# Reading an antibody interface with a Pleomorphomonas RNA-binding protein

The starting design was an antibody Fv modelled against an RNA-binding protein from Pleomorphomonas.

Target sequence: MCLVKLAFDEDAADQGPVTDIVNVEVDNDDITVTTLFGESLRFRNLCIRRVDLAGATVHLGRRAQS

Starting design: VH: QVQLQESGPGLVKPSETLSLTCTVSGGSISNSNYLWGWIRQPPGKGLEWIGSIWSTGSPAYNPSLKSRVTISVDTSKNQFSLKMNSMTAADTAVYYCARFNPGLDDPDADISGGYFDYWGQGTLVTVSS VL: QSALTQPPSVSGAPGQRVAISCTGSSANSRAYAVVHWYQQLPRTAPKLLIYGTKRADSGVPDRFSGSQSGTSASLVITGLQPEDEADYFCQSLDRSLKVLVFGTGTKVTVL

Modelled complex:
């Protein structure tokens, strides 16, 4: 099983590394992640910028202005 | 309401493997919002987390027990199970299954640690020759 | 291993206030996640009582409350009742060891 981690783009505050992610939930302007060990973290006003499948990394950043 | 019930043998011989099953009713084990855990309590003593598992089969184990514990899930039977190898007298305990809620229930909170919100009644497992 | 220390027992007369401490062994306040509390009546399973600072459900009397400061958490019972006589356990996640940890347990006696 591949362990997922978060990365934060430069326009988002670095929250420190988050690893061992088993669930990522998107709710409007918020991202909630849950780790294998039962820790849940909410990141406000961020969205998923890309998912790097080969690196098992979810990249979070601020919503792009359009 | 979600209910959990442990089943399995109450007596295990030293060096043998404990096998327990927890049957979940009143809710689906496939619900991705929760994990499913095993906790034990030696008679007259405190609680020890054994491990937890997601419905997708991703387990986390107490490092002190990891080498001899396997937790698995069977979503078709709405069950999860515990195997613990090489049982000794020190493993005599009441074994509980419980639902683990890792979520953020406080809308103002950005970090939480999870908690066990529903517990089975427990089953005593005695390790004796 | 027990990383959350509780007093072995506390007691009070009916109507009194009692408090149960739950203290992490690490000096690092970030070593543990939010603390939760369980009540265990004699010969029964533990039952979630407080998660963080909130009562688990409306069946939990409002005389139970939880608080946290630094590496320590507290369960407070105001207006102690005879039915509150039980064992109480705190629980958290040791974030460095990645292990869910229960406290050593506290027996509450109503005099």
């Amino acid at each position: 099983m591949c362990l997922v981690k978060l990365a934060f783009d430069e326009d988002a505050a670095d929250q420190g590394p988050v690893t061992d992610i088993v669930n990522v939930e998107v709710d409007n302007d918020d991202i909630t992640v849950t780790t294998l060990f039962g820790e849940s973290l909410r990141f406000r006003n961020l969205c998923i910028r890309r998912v790097d499948l080969a690196g098992a990394t979810v990249h979070l950043g601020r919503r792009a202005q359009s | 309401q979600v209910q959990l019930q442990e089943s399995g043998p109450g007596l295990v011989k030293p060096s043998e493997t404990l096998s327990l099953t927890c049957t979940v009713s009143g809710g689906s084990i496939s619900n991705s919002n929760y994990l499913w855990g095993w906790i034990r309590q030696p008679p007259g003593k405190g609680l020890e987390w054994i491990g937890s598992i997601w419905s997708t089969g991703s387990p986390a184990y107490n490092p002190s027990l990891k080498s001899r514990v396997t937790i698995s899930v069977d979503t078709s039977k709405n069950q999860f199970s515990l195997k613990m190898n090489s049982m000794t007298a020190a493993d005599t305990a009441v074994y509980y299954c419980a639902r683990f809620n890792p979520g953020l229930d406080d809308p103002d909170a950005d970090i939480s640690g999870g908690y066990f919100d529903y517990w089975g009644q427990g089953t005593l497992v005695t390790v004796s020759s | 291993q027990s990383a959350l220390t509780q007093p072995p027992s506390v007691s009070g007369a009916p109507g009194q206030r009692v408090a149960i401490s739950c203290t992490g062994s690490s000096a690092n306040s970030r070593a543990y996640a939010v603390v939760h509390w369980y009540q265990q009546l004699p010969r029964t399973a533990p039952k979630l009582l407080i998660y963080g600072t909130k009562r688990a459900d409306s069946g939990v009397p409002d005389r139970f409350s939880g608080s946290q400061s630094g590496t320590s958490a507290s369960l407070v019972i105001t207006g102690l009742q005879p039915e509150d006589e039980a064992d109480y356990f705190c629980q958290s996640l040791d974030r460095s060891l990645k292990v869910l940890v229960f406290g050593t347990g506290t027996k509450v006696t109503v005099l």

Numbering runs sequentially along each chain rather than following an antibody scheme. Antibody residues carry a VH or VL label, and unlabelled residues belong to the target.

The long CDR-H3 lay along a target strand, pairing its backbone with G38, S40 and R42, while VH D110 formed a salt bridge with R44. From CDR-H2, VH W54 rested against V22 and T34, and VH A60 against the loop residues L36 and F37. CDR-L3 added salt bridges from VL R95 to E39 and from VL K98 to D20.

All structures and binding changes here were computed by a model, and none was measured. Each mutant was built on and compared with the baseline, the best design up to that point.

## 1. VH L104W

VH L104W left predicted binding about the same. Leucine already lay against S40, L41 and R42, and the larger tryptophan also reached T32. Elsewhere, hydrogen bonds to L36 and R44 appeared, but VH G114 lost its backbone pairing with G38. The extra surface brought no net benefit, and leucine stayed.

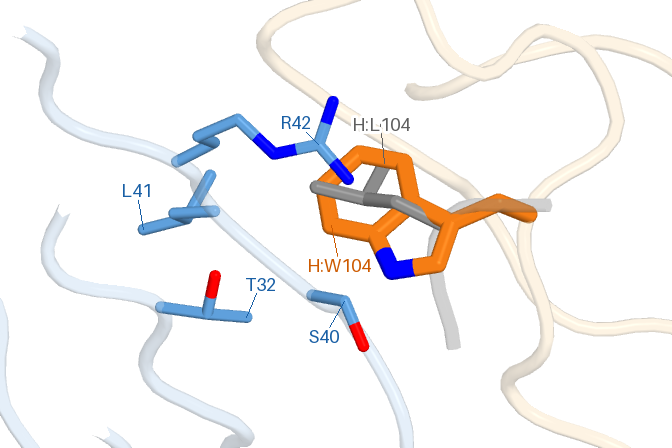
VH L104W is shown with the old side chain in gray, the new one in orange, and target T32, S40, L41 and R42 in blue. Throughout, dashed lines are the polar contacts of just the one model drawn; only those that persist from model to model count as bonds in the text.

## 2. VL K98D

With VL K98D, predicted binding was essentially unchanged. Aspartate replaced the salt bridge to D20 with a close approach of two negative charges, yet kept the contact with F37, which VL L93 now shared. That salt bridge apparently contributed little. The substitution was not retained.

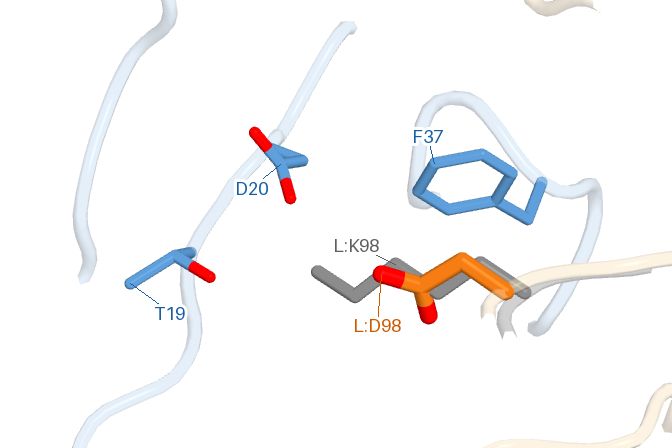
VL K98D is shown beside target T19, D20 and F37.

## 3. VH S58L and VH I111E

The mutant combining VH S58L and VH I111E was predicted to bind more tightly, and it became the baseline. At VH 58, serine had grazed M1 and L36, whereas leucine grazed V22 and L36, a reasonable setting for a nonpolar side chain. At VH 111, a loosely engaged isoleucine gave way to a glutamate near E39, normally an unfavorable pairing. Meanwhile, VH W54 gained a hydrogen bond to the L36 backbone and VL L93 met F37. The benefit may have been indirect, and neither substitution could be credited alone.

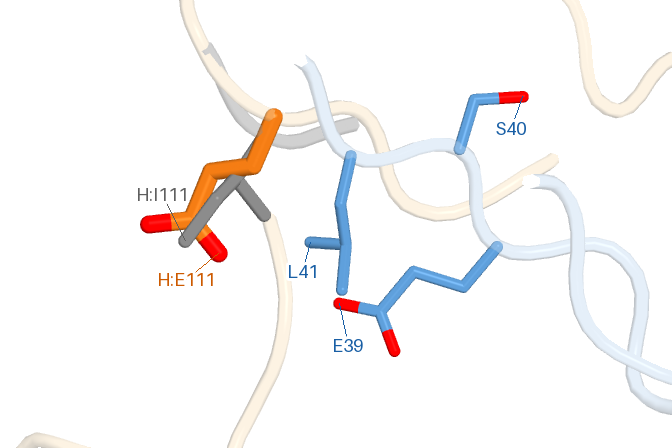
VH I111E is shown near target E39, S40 and L41.

## 4. VH L104I, VH D108E and VH G113M

Together, VH L104I, VH D108E and VH G113M made no clear difference to predicted binding. Isoleucine touched S40 as well as R42, the glutamate's backbone bonded to R44, and methionine covered G38 and E39, which glycine had only skimmed. These added contacts did not translate into a gain, so the baseline stood.

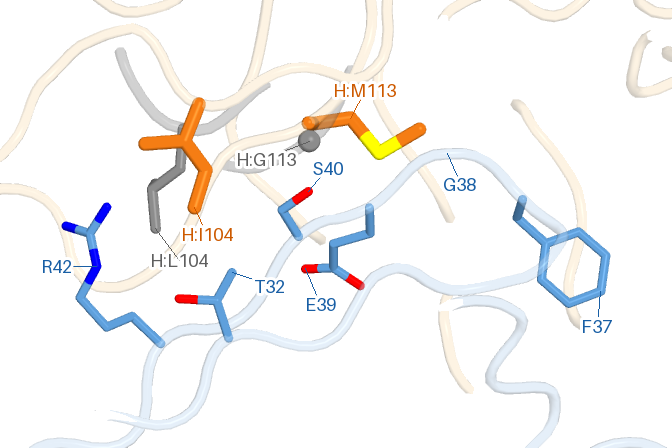
VH L104I and VH G113M appear with target G38, E39, S40 and R42.

## 5. VH L35E

The VH L35E mutant was predicted to bind more weakly and was dropped. This CDR-H1 leucine had lightly touched L36 and G38. Glutamate made only glancing contacts from T35 to G38, and VH W54 lost its hydrogen bond to L36. A carboxylate is costly to strip of water, and this uncharged patch probably offered little compensation.

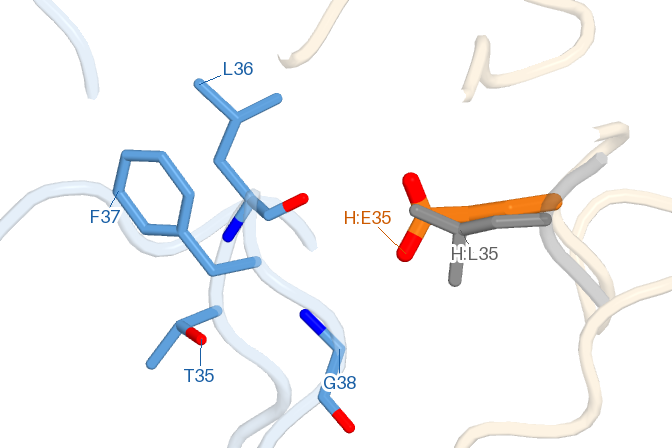
VH L35E is shown facing target T35, L36, F37 and G38.

## 6. VH L58V, VH G103M and VH D110F

Predicted binding weakened with VH L58V, VH G103M and VH D110F, and none was kept. Valine settled against L36, while methionine, like the glycine before it, hardly reached S40. Phenylalanine preserved the backbone pairing with R42 but could not replace aspartate's salt bridge to R44. That loss was the likeliest cause, although it was not isolated.

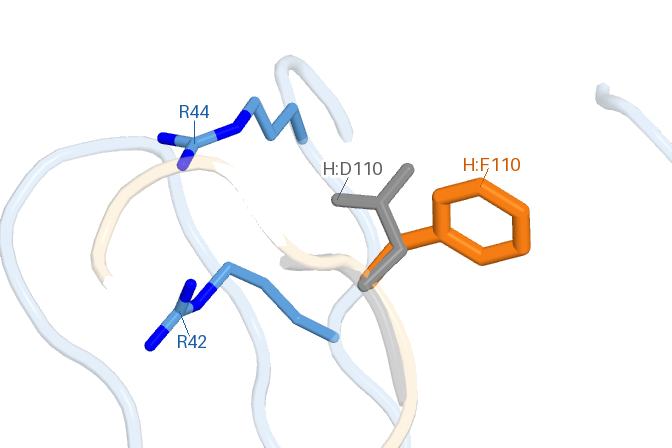
VH D110F is shown with target R42 and R44.

## 7. VH D110F and VL R30I

Pairing VH D110F with VL R30I gave a mutant predicted to bind more weakly, so the baseline remained. VL 30 had no stable target contact before or after. VH 110 lost both the R44 salt bridge and the R42 backbone pairing. Two setbacks sharing this substitution suggested that aspartate suited the arginine-bearing end of the strand.

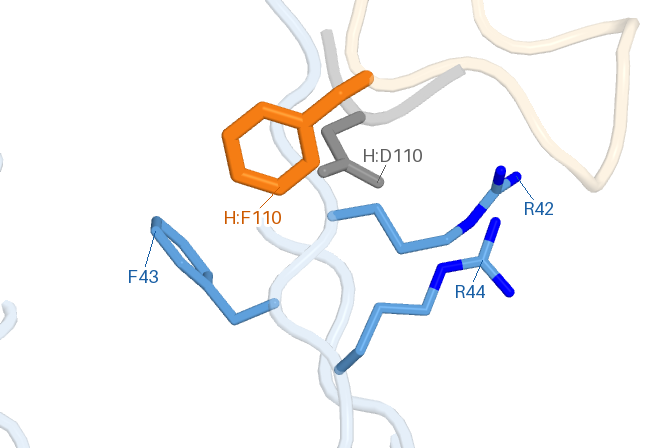
VH D110F appears alongside target R42, F43 and R44.

## 8. VH P59F, VH P107E and VH S112G

With VH P59F, VH P107E and VH S112G, the antibody was predicted to bind more tightly, and all three were carried forward. Their own contacts hardly changed: VH 59 still brushed L36, VH 107 bonded through its backbone to R42 and R44, and VH 112 paired with S40. New packing arose elsewhere, between VH L58 and V22, VH F100 and F37, and VH E111 and L41. Removing prolines and adding glycine may have let the loops settle, and glutamate may have complemented the nearby arginines.

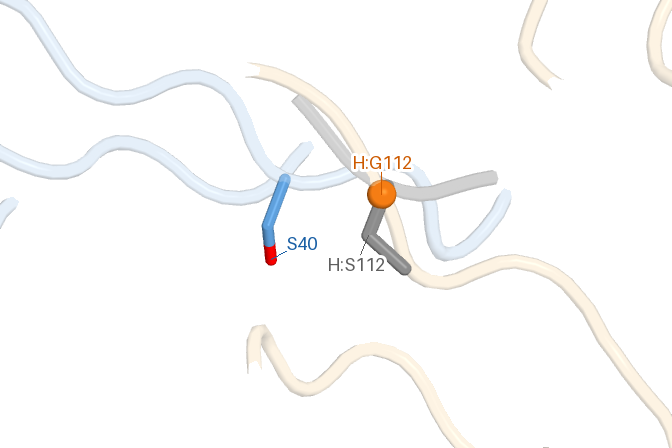
VH S112G is shown next to target S40.

## 9. VH F100Q

VH F100Q tightened predicted binding and joined the baseline. Phenylalanine, near the start of CDR-H3, had leaned on F37 and G38. Glutamine instead made a hydrogen bond to the F37 backbone. VH L35 also closed onto G38, while VH P102 lost its packing against T34. An amide seemed to suit the loop's available backbone better than an aromatic ring did.

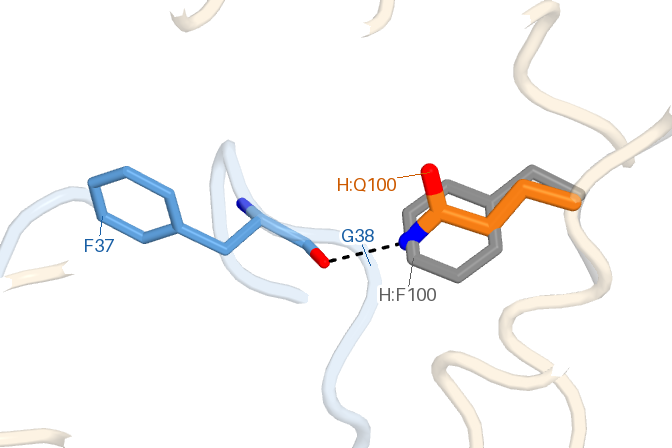
VH F100Q is shown with target F37 and G38.

## 10. VH W54F, VH P102K and VH A109D

The combination of VH W54F, VH P102K and VH A109D was predicted to bind much more weakly and was discarded. Phenylalanine kept V22 but lost T34 and, lacking tryptophan's ring NH, the hydrogen bond to L36. Lysine lay against T34 and S40 without the backbone bond that proline had made to S40. Aspartate lost VH 109's bond to R42, and VH L104 also came away from the strand. New contacts around L36 to G38 evidently did not compensate.

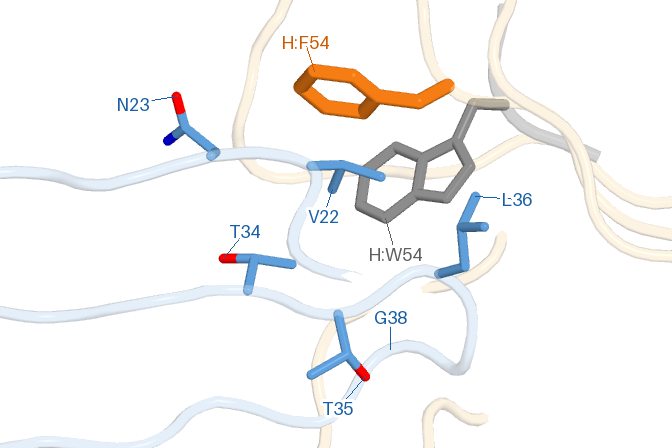
VH W54F is shown among target V22, T34 and L36.

## 11. VH L35A, VH F59Y and VL R95Y

VH L35A, VH F59Y and VL R95Y sharply weakened predicted binding, leaving the baseline in place. Alanine was too short to hold the G38 contact, and VH Y59 remained at the fringe of L36. VL Y95 still touched E39, but with a neutral hydrogen bond in place of a salt bridge. Lost packing, lost charge pairing or both could have been responsible.

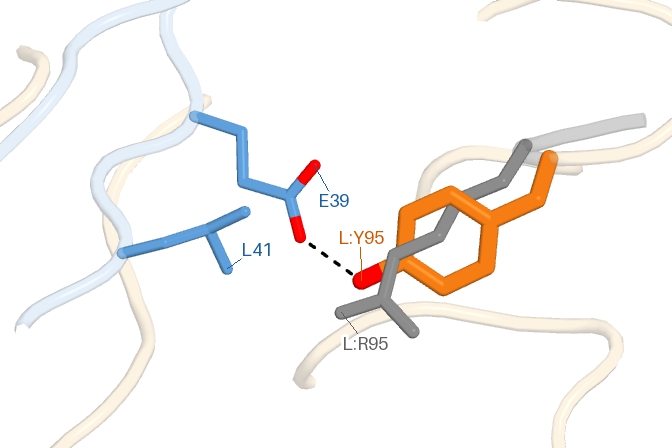
VL R95Y appears with target E39 and L41.

## 12. VH G114A and VL R95F

A mutant carrying VH G114A and VL R95F was predicted to bind far more weakly and was set aside. Alanine maintained the backbone pairing with G38, whereas phenylalanine gave up the E39 salt bridge and found no lasting contact. This pointed toward the arginine, though a conformational cost of replacing glycine could not be excluded.

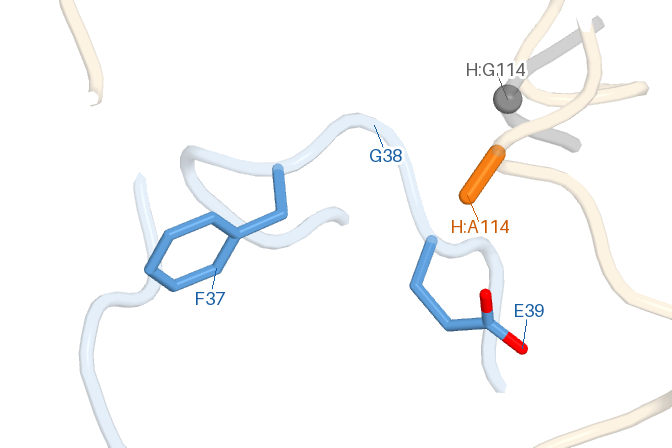
VH G114A is shown beside target F37, G38 and E39.

## 13. VH L35F, VL K98R and VL L100Y

With VH L35F, VL K98R and VL L100Y, predicted binding fell steeply, and none was adopted. Locally, the contacts looked attractive. Phenylalanine extended from G38 to T34 and L36, arginine conserved the D20 salt bridge, and tyrosine turned a faint touch on F37 into packing and a hydrogen bond. However, VH W54 lost its hold on T34 and L36, suggesting that the added bulk displaced a more valuable neighbor.

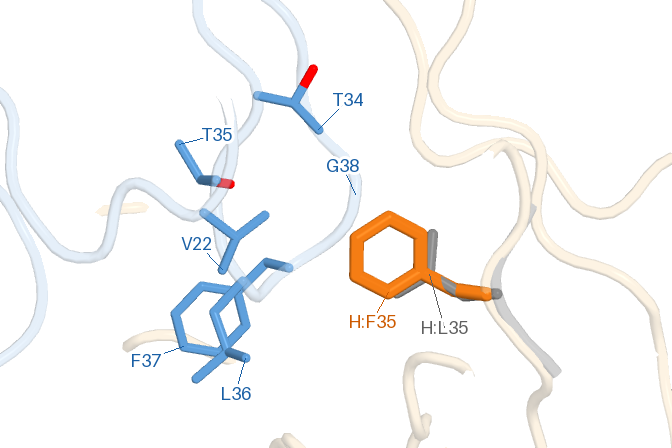
VH L35F is shown with target T34, L36, F37 and G38.

## 14. VL L100I

The VL L100I mutant was predicted to bind about as tightly as the baseline, which was kept. Both leucine and isoleucine only brushed F37, so moving the branch point of this peripheral side chain changed little.

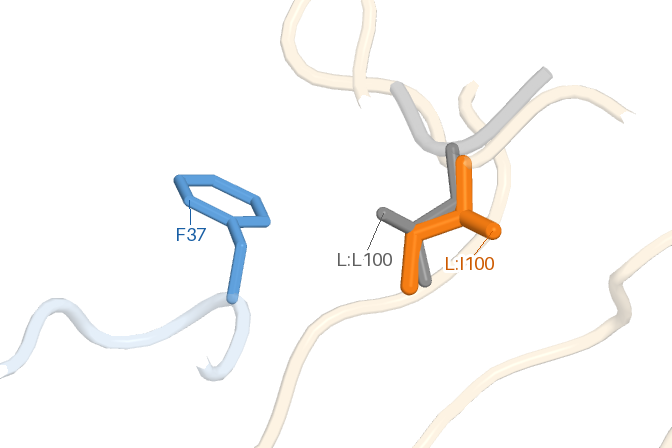
VL L100I is shown near target F37.

## 15. VH L35D

On its own, VH L35D made predicted binding much weaker and was rejected. Leucine had rested on G38, but the mutant could not be placed reliably, so its contacts were unknown. Together with the glutamate result, this suggested that the site tolerated negative charge poorly.

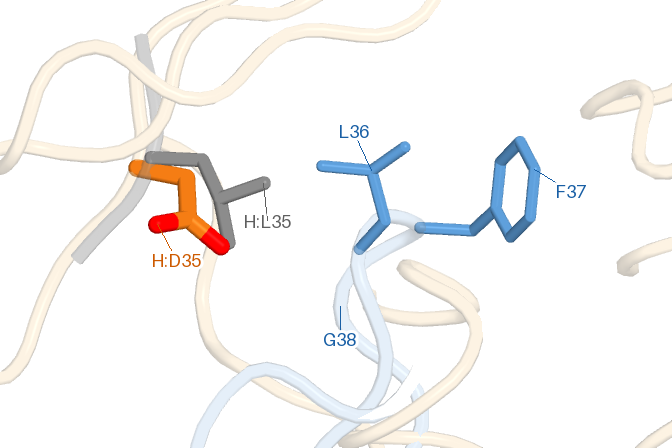
VH L35D is overlaid on the earlier design's pose, with target L36, F37 and G38.

## 16. VH L104F, VH G114R and VL R95G

The mutant with VH L104F, VH G114R and VL R95G was predicted to bind much more weakly and went no further. Packing at VH 104 shifted from S40 and R42 to T34, with a backbone bond to R42. Glycine removed the VL salt bridge to E39, while VH R114 formed one of its own. Supplying that charge from another position was not enough to rescue this combination.

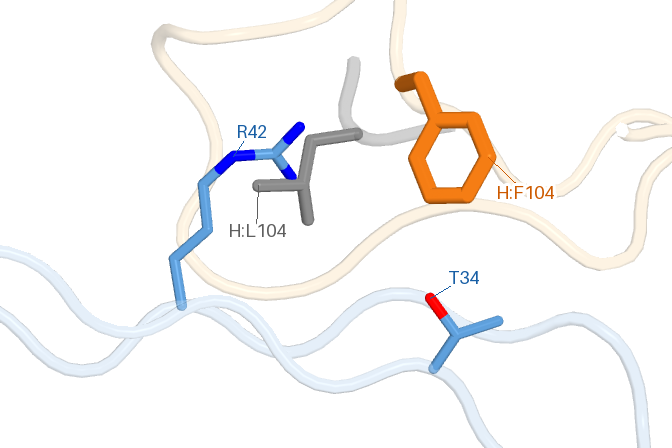
VH L104F is shown with target T34 and R42, with the old binder overlaid on the new pose.

## 17. VH A60S and VH A109Y

VH A60S with VH A109Y left predicted binding level, and the baseline stayed. Serine was small enough to sit against L36 and F37 as alanine had. Tyrosine kept the bond to R42, which came from its backbone and made no use of the ring.

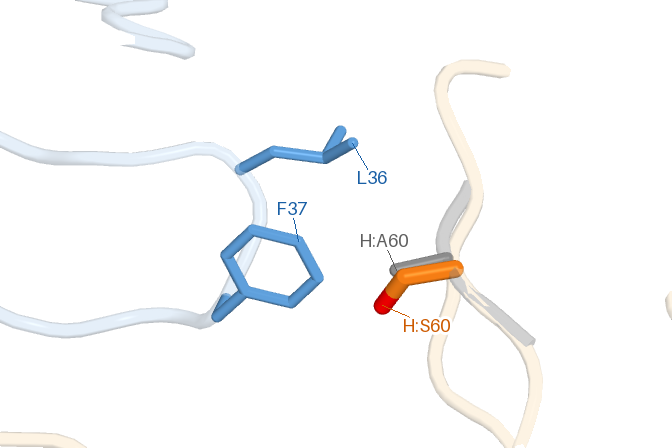
VH A60S appears against target L36 and F37.

## 18. VH A109Y and VH G112Y

Combining VH A109Y and VH G112Y produced no appreciable change in predicted binding, and neither was kept. Their backbone bonds to R42 and S40 survived. VH Y112 added packing against S40, but VH L104 lost its own against S40 and R42, perhaps an even trade. Glycine therefore did not seem essential at VH 112.

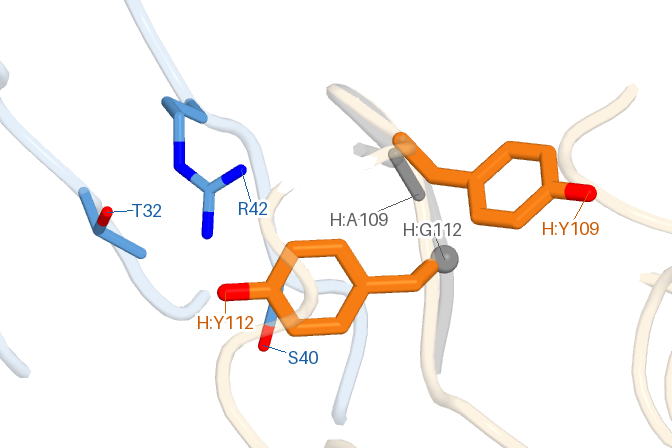
VH G112Y and VH A109Y are shown with target T32, S40 and R42.

## The final design

The best design was mutant 9, carrying S58L, P59F, F100Q, P107E, I111E and S112G, all in VH. It was predicted to bind much more tightly than the starting design, with moderate confidence in the modelled interface.

Final design: VH: QVQLQESGPGLVKPSETLSLTCTVSGGSISNSNYLWGWIRQPPGKGLEWIGSIWSTGLFAYNPSLKSRVTISVDTSKNQFSLKMNSMTAADTAVYYCARQNPGLDDEDADEGGGYFDYWGQGTLVTVSS VL: QSALTQPPSVSGAPGQRVAISCTGSSANSRAYAVVHWYQQLPRTAPKLLIYGTKRADSGVPDRFSGSQSGTSASLVITGLQPEDEADYFCQSLDRSLKVLVFGTGTKVTVL

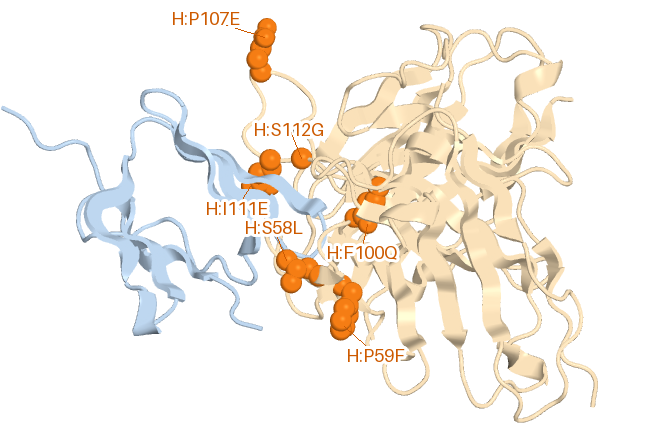
The whole final complex is shown with the target in pale blue, the antibody in pale orange, and side chains that differ from the start as orange spheres.

## What this target wants from a binder

The predictions favored a CDR-H3 whose backbone paired with G38, S40 and R42 through VH 114, VH 112 and VH 110. They also favored complementary charges along that strand, with VH D110 facing R44 and VL R95 facing E39. Every mutant that replaced either was predicted to bind more weakly, although each carried other substitutions too. The VL K98 salt bridge to D20 appeared dispensable.

Around V22 and the stretch from T34 to G38, the preferred arrangement combined nonpolar packing with hydrogen bonds to the target backbone. This meant tryptophan at VH 54, leucine at VH 35, a small residue at VH 60 and glutamine at VH 100, the only gain traced to a single substitution. VH L58 extended the nonpolar contact to M1 in the final model.

The predictions argued against acidic residues at VH 35 and, less directly, against shrinking or enlarging that leucine or disturbing VH W54. Extra bulk at VH 104, VH 109, VH 112 or VH 113 could be tolerated but brought no predicted gain, even when it added contacts.